# Mutating a nanobody against a LysR-family regulator

The starting design is a 123-residue nanobody (VHH) with no reliably predicted position on its target, a LysR-family helix-turn-helix regulatory protein from Actinomycetes. The target sequence may represent a single domain.

Target: MLDVTRLRVLDAVARLGSVTAAAKELHYTQPTASHHLARLEAETGARLLQRAGRRVRLTPAGQLLAGRAAEIIGRIDAAGNELAAHVGLTTGLVRLVLQRQLVCVW

Starting nanobody: QVQLVESGGGLVQAGGSLRLSCAASGRTDSIYRTAWFRQAPGKEREFVAAVNKLGGTDYADSVKGRFTISRDNAKNTVFLQMNSLKPEDTAVYYCAATDSLGEAGDPDDYDYWGQGTQVTVSS

Predicted complex (target, then binder):
Amino acid sequence: MLDVTRLRVLDAVARLGSVTAAAKELHYTQPTASHHLARLEAETGARLLQRAGRRVRLTPAGQLLAGRAAEIIGRIDAAGNELAAHVGLTTGLVRLVLQRQLVCVW
Amino acid sequence: QVQLVESGGGLVQAGGSLRLSCAASGRTDSIYRTAWFRQAPGKEREFVAAVNKLGGTDYADSVKGRFTISRDNAKNTVFLQMNSLKPEDTAVYYCAATDSLGEAGDPDDYDYWGQGTQVTVSS
Repeated sequence: MLDVTRLRVLDAVARLGSVTAAAKELHYTQPTASHHLARLEAETGARLLQRAGRRVRLTPAGQLLAGRAAEIIGRIDAAGNELAAHVGLTTGLVRLVLQRQLVCVW
Repeated sequence: QVQLVESGGGLVQAGGSLRLSCAASGRTDSIYRTAWFRQAPGKEREFVAAVNKLGGTDYADSVKGRFTISRDNAKNTVFLQMNSLKPEDTAVYYCAATDSLGEAGDPDDYDYWGQGTQVTVSS
């Protein structure tokens, strides 16, 4: 089963261009981010990253999984935003009701 | 192994719009990220926008909200829609591509470059 934490690391690497930058964004050390990527490769049986001279490249499998990871992370973020909006709306409604009671007492 | 050809440049009044195209040929399946850079006379080449194969985009602060980069995978073409053009946008616009990760805004991370297309914005 794919691990969401490891998918977040892969998605960040694909967007930011390095394991170090991904670790910084996610508030991990570089060794921790590298560990998540190594575990993801082991669990899937696929090489996801490879060296290309001075640069790092996503393998075809890496591109496939990073694309799916971005979709999964996007849905998680969307769900969080929807919940936050719902809580804010509910909180705002309570404030409005209290305001109306004060005005009506005049 | 990859050839890039820009088109769509020209002369336009301030406030106008242009759409640049970057058509790729050759081993286009290896392209991970395509970007637009621009260079005005006497200035350093500067990053404008990038899109990667996974749909991720990045923009220079000076063009956010006015420019939109997009890909048409079926045609191996990347577009730059430029709205609300200003005289400061006058430059030669270059398309660039890489098969690798790296910083979108660093020209040294791109291996393939087009010949450039002139965009001129008159006031």

All structures and binding effects here are computed rather than measured, and may be mistaken. Residues are numbered sequentially along each chain, without an antibody numbering scheme. Every mutation is in the binder and is made on the parent, meaning the best design so far.

## S100Y

S100 lies in CDR3, with no assignable contacts because the starting pose is uncertain. From what the model says, S100Y likely enhances binding, and this design becomes the parent.

Y100 lies against target strand residues A52, R55, V56 and R57. Its broad ring plausibly supplies a packing surface that serine lacks.

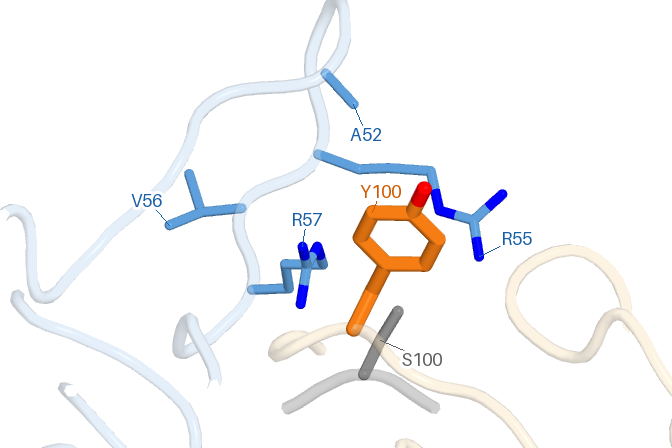
S100Y, with the old side chain in gray, the new one in orange, and target A52, R55, V56 and R57 in blue. Throughout, dashed lines are the polar contacts of just the one model drawn; the text goes by what most predictions agree on, which may be fewer bonds.

## N52T and D99E

N52, in CDR2, hydrogen-bonds to the target backbone at A14 and R15, while D99, in CDR3, grazes target R57. The variant is predicted to bind more strongly, and both mutations are carried forward.

T52 keeps those bonds and adds packing against R15; E99 remains marginal. Binder R33 gains a hydrogen bond to the backbone of target G17 and binder L101 reaches target V13, although binder K53 stops packing against target Q63. The contacts suggest a role for threonine, but neither mutation is isolated.

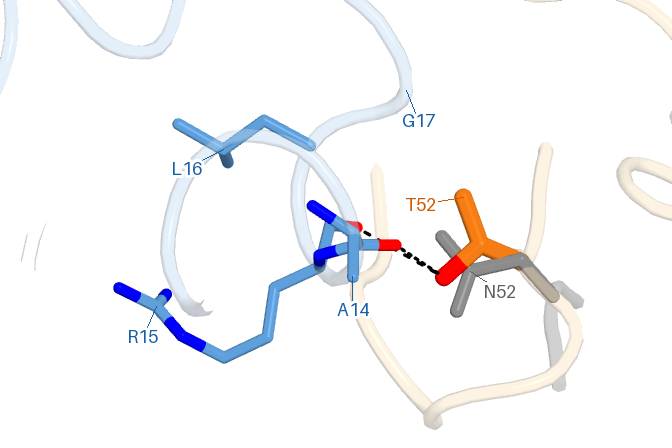
N52T beside target A14, R15, L16 and G17.

## L54V and G102D

L54, in CDR2, rests on target A14 and A66. G102, in CDR3, shares a backbone hydrogen bond with target G17. When both mutations are applied, predicted binding weakens greatly, so the parent stays.

The shorter V54 loses A66, and D102 trades the backbone bond for a salt bridge to target R55. Binder R33, T52 and Y100 also lose contacts. The new charge pair apparently cannot make up for these losses.

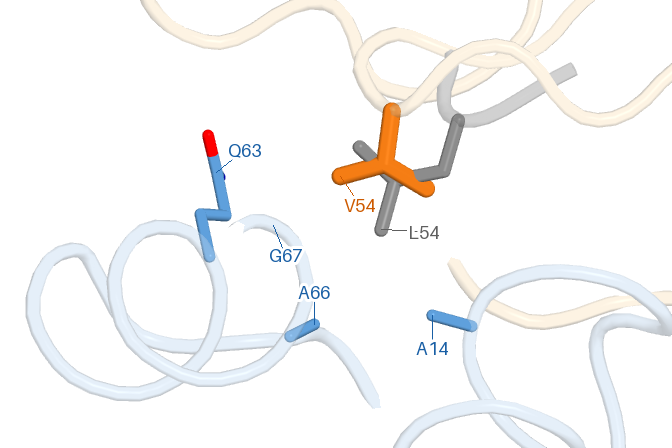
L54V near target A14, Q63 and A66.

## Y32E and Y100S

Y32, in CDR1, touches target A14 and L58 and hydrogen-bonds to the A14 backbone. Y100 covers the target's strands. According to the model, the pair likely diminishes binding sharply.

No dependable pose remains, perhaps because two aromatic surfaces disappear at once.

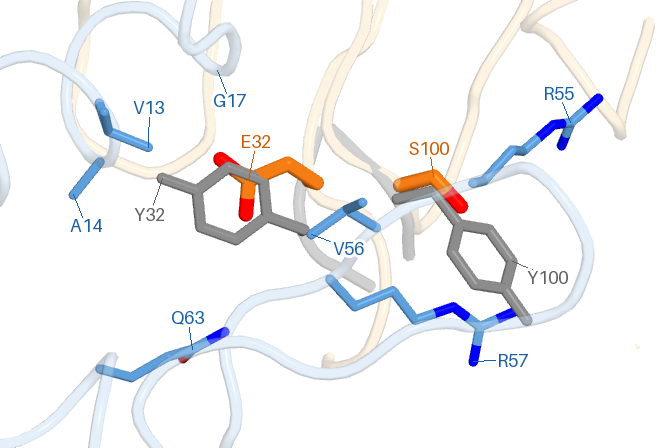
Y32E and Y100S with target A14, G17, R55 and R57.

## T52D and G102K

T52 bonds to the target backbone at A14 and R15, and G102 does so at G17. This variant is expected to bind far less strongly.

Its placement is uncertain. Aspartate may be repelled by carbonyl oxygens at the end of the target helix, and lysine may crowd a close backbone approach.

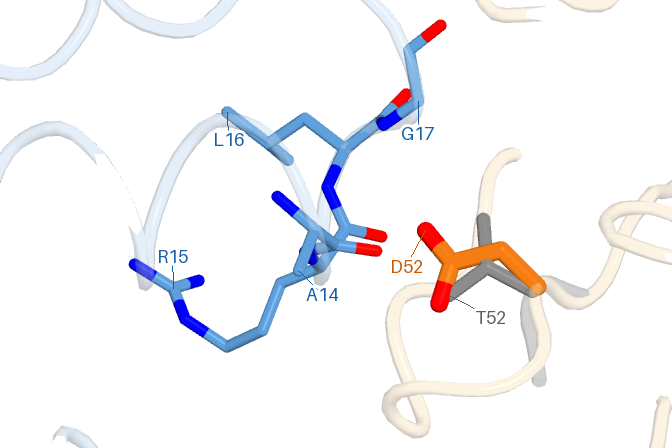
T52D laid onto the parent's pose, beside target A14, R15 and G17.

## T52W and L101Y

T52 sits against target R15. L101, in CDR3, packs among target V13, G17 and V56 and shares a backbone hydrogen bond with V56. With these mutations, modelled contact with the target should weaken greatly.

The binder finds no clear pose. Either large ring could overfill its site.

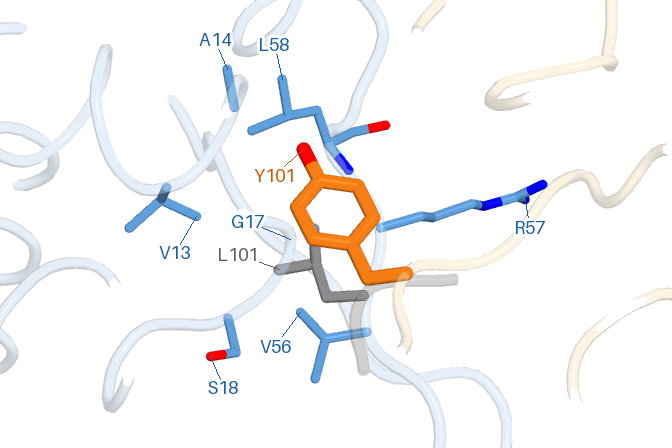
L101Y among target V13, G17 and V56.

## L54G and Y100S

L54 spans target A14 and A66, and Y100 lies along the target's strands. The model indicates that this pair likely reduces binding severely.

No trustworthy pose emerges, plausibly because both the helical and strand patches lose side-chain packing.

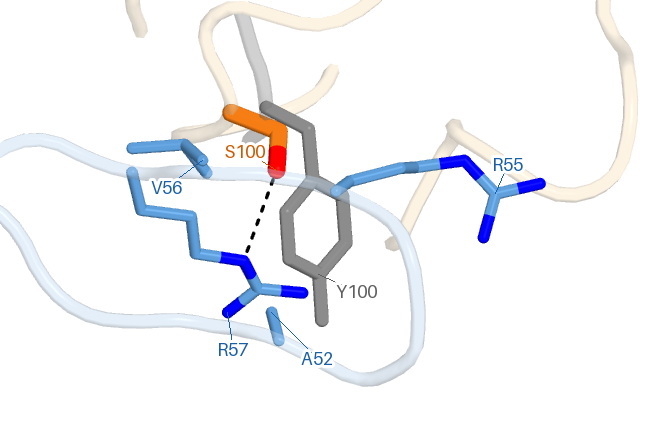
Y100S beside target A52, R55, V56 and R57.

## Y32G and G102P

Y32 contacts target A14 and L58, while G102 pairs with the backbone of target G17. In the prediction, the variant probably binds much less strongly.

Its position is unresolved. Glycine removes a ring, while proline restricts the backbone and lacks an amide hydrogen; either change could be responsible.

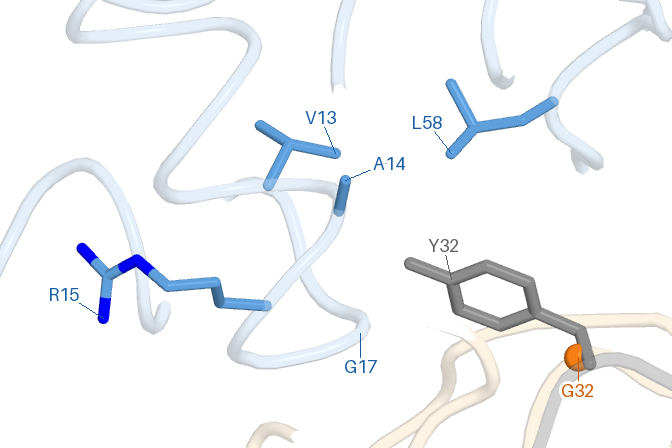
Y32G laid onto the parent's pose, near target A14, G17 and L58.

## L101R and D109Y

L101 occupies the site between target V13 and V56, and D109, also in CDR3, only brushes target R55. When both are replaced, binding is expected to weaken greatly.

There is no reliable pose to inspect. A charge among valines is a plausible cause, though D109Y may contribute.

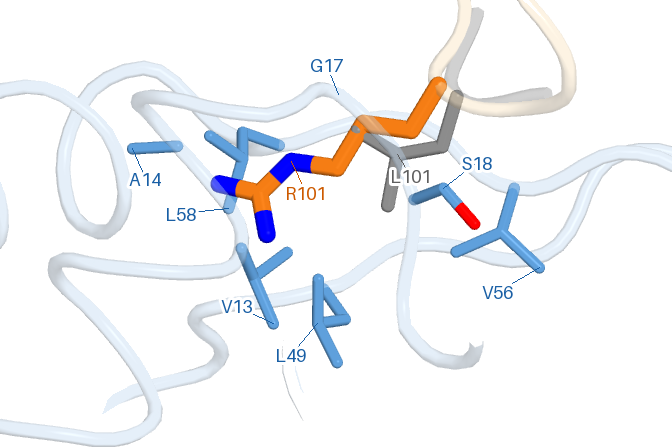
L101R laid onto the parent's pose, among target V13, V56 and L58.

## L54I and Y100I

L54 touches target A14 and A66, and Y100 touches target A52 and R55 through R57. By the model's account, the two isoleucines likely diminish binding substantially.

The binder cannot be placed with confidence. Hydrophobicity alone seems insufficient, with shape mattering at one or both sites.

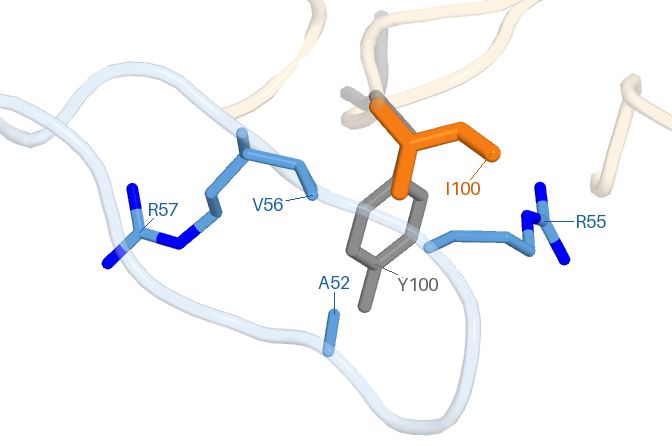
Y100I near target A52, R55, V56 and R57.

## Y100R

The ring of Y100 meets a target patch that includes R55 and R57. The Y100R variant is predicted to bind far less strongly.

It has no settled pose. Arginine gives up the aromatic ring and may also be repelled by the target's arginines.

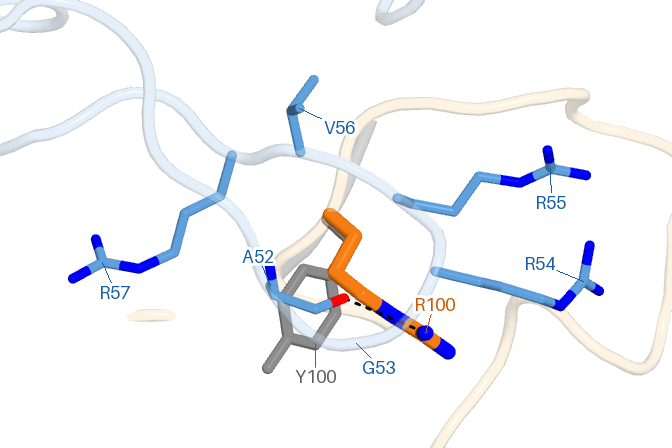
Y100R with target R54, R55 and R57.

## Y100S

This mutation returns Y100, which covers target A52, R55, V56 and R57, to its starting identity. When it is applied, computed binding weakens greatly.

S100 touches only R55, so lost packing is the likely reason. This change alone could account for the earlier losses involving Y100S, leaving the effects of Y32E and L54G unknown.

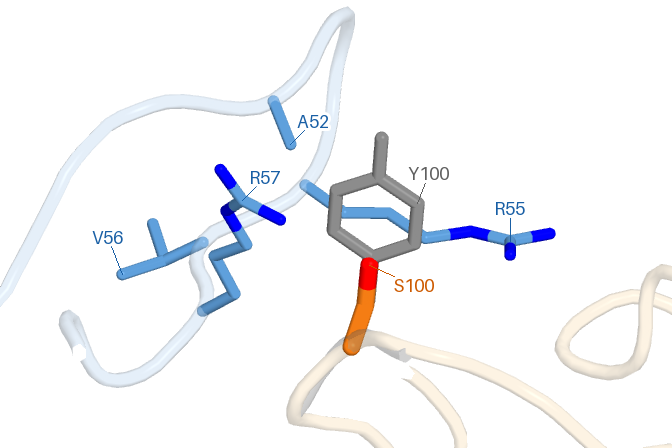
Y100S with target A52, R55, V56 and R57.

## T52L and L101Y

T52 bonds to the backbone of target A14 and R15, and L101 nestles against target V13, G17 and V56. From what the model says, the pair likely cuts binding sharply.

No convincing pose results. Leucine lacks threonine's hydroxyl and tyrosine may be too bulky, but their effects cannot be separated here.

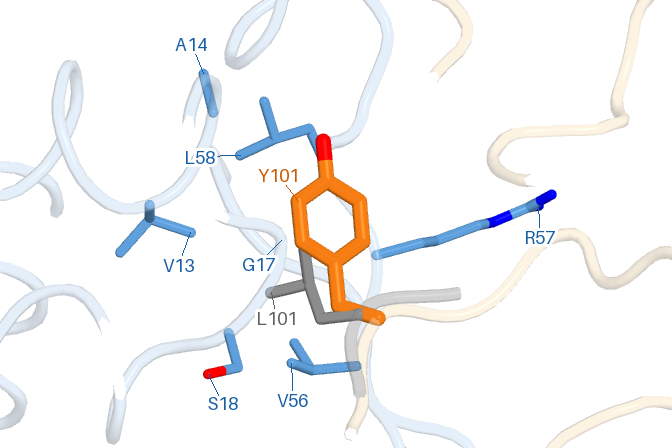
L101Y beside target V13, G17, V56 and L58.

## L101I

L101, which contacts target V13, G17 and V56, becomes its isomer. The variant is expected to bind less strongly, and the parent is retained.

I101 keeps the backbone bond to V56, but packs against target G17, S18 and L58 and no longer against the valines. Branching closer to the backbone seems to steer it into a poorer fit.

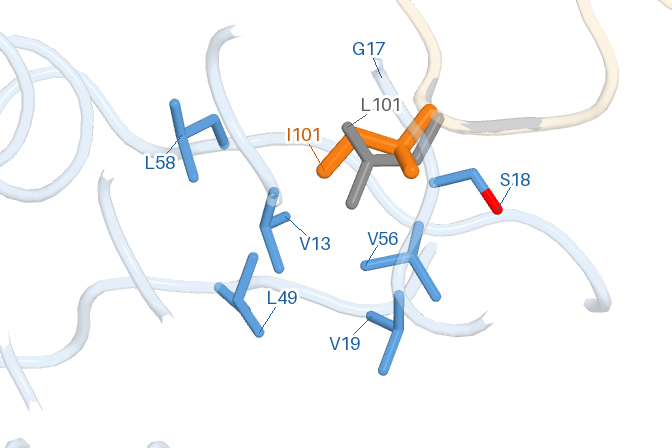
L101I among target V13, G17, S18, V56 and L58.

## Y32F and L54F

Y32 hydrogen-bonds to the backbone of target A14 and touches A14 and L58, while L54 rests on target A14 and A66. With both mutations, predicted contact with the target should strengthen greatly. This design becomes the parent.

F32 gives up the hydrogen bond and lies against target A14 and G17. F54 keeps leucine's contacts and extends to target R15 and Q63, and binder G56 gains a backbone bond with R15. Flat rings may suit a surface of small residues such as alanine and glycine, though neither mutation can be credited alone.

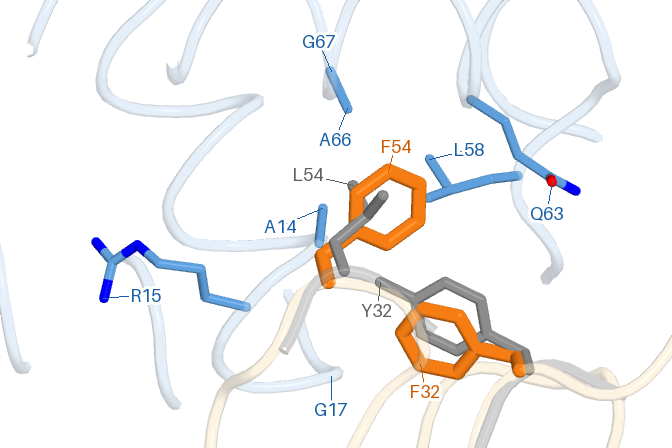
Y32F and L54F with target A14, R15, G17, Q63 and A66.

## L101Y

In the new parent, L101 still packs among target V13, G17 and V56. The model suggests that L101Y likely diminishes binding severely.

Tyrosine alone is enough to leave the pose undefined, supporting the idea that this site is too tight for a polar-tipped ring.

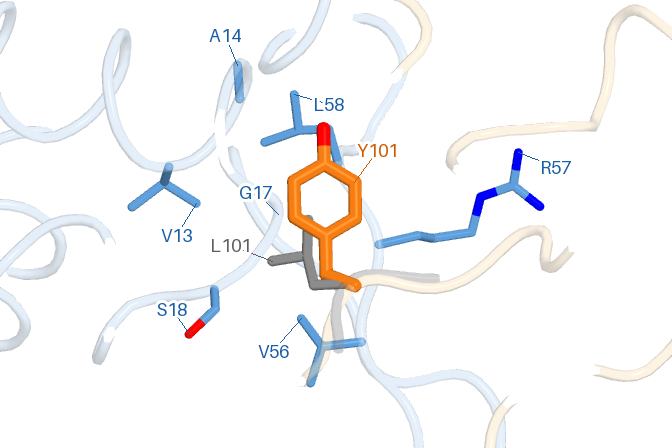
L101Y near target V13, G17 and V56.

## G56S and G102W

Binder G56, in CDR2, and G102 make backbone hydrogen bonds with target R15 and G17, respectively. The variant is predicted to bind far less strongly, so the parent stands.

No secure pose is found. A side chain at either position may hold the backbones apart.

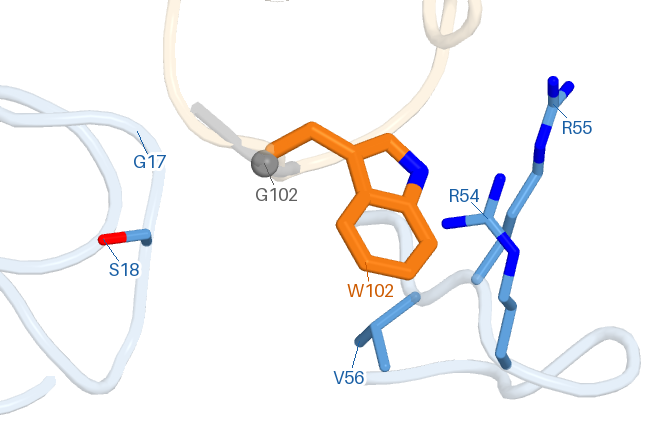
G102W beside target G17, S18 and R55.

## What the predictions favor

The best design carries Y32F, N52T, L54F, D99E and S100Y. It has a confidently modelled interface and is predicted to bind far better than the starting nanobody.

Final nanobody: QVQLVESGGGLVQAGGSLRLSCAASGRTDSIFRTAWFRQAPGKEREFVAAVTKFGGTDYADSVKGRFTISRDNAKNTVFLQMNSLKPEDTAVYYCAATEYLGEAGDPDDYDYWGQGTQVTVSS

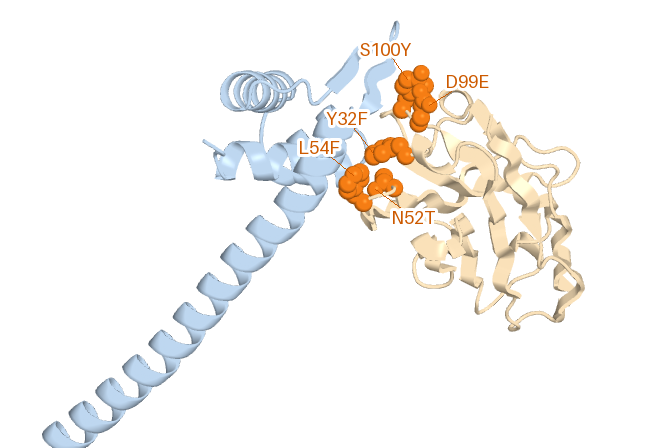
The final complex, with the target in pale blue, the binder in pale orange, and side chains that differ from the start as orange spheres.

Along the target's strands, the predictions favor tyrosine at binder position 100 and leucine at 101, the two preferences supported by single mutations. Binder T98 adds a hydrogen bond and D111 a salt bridge, both to target R55, though neither is varied.

On the helical patch around target A14, they favor phenylalanines at binder positions 32 and 54, tested together, and a small hydrogen-bonding residue such as threonine at 52. Binder G56 and G102 pair with the target backbone, while binder R33 bonds to the backbone of target L16 and binder K53 to target Q63.

The predictions argue against serine or arginine at 100 and isoleucine or tyrosine at 101. Less directly, from paired mutations, they also discourage bulk or negative charge at 52, a smaller residue at 54, and replacement of the interface glycines.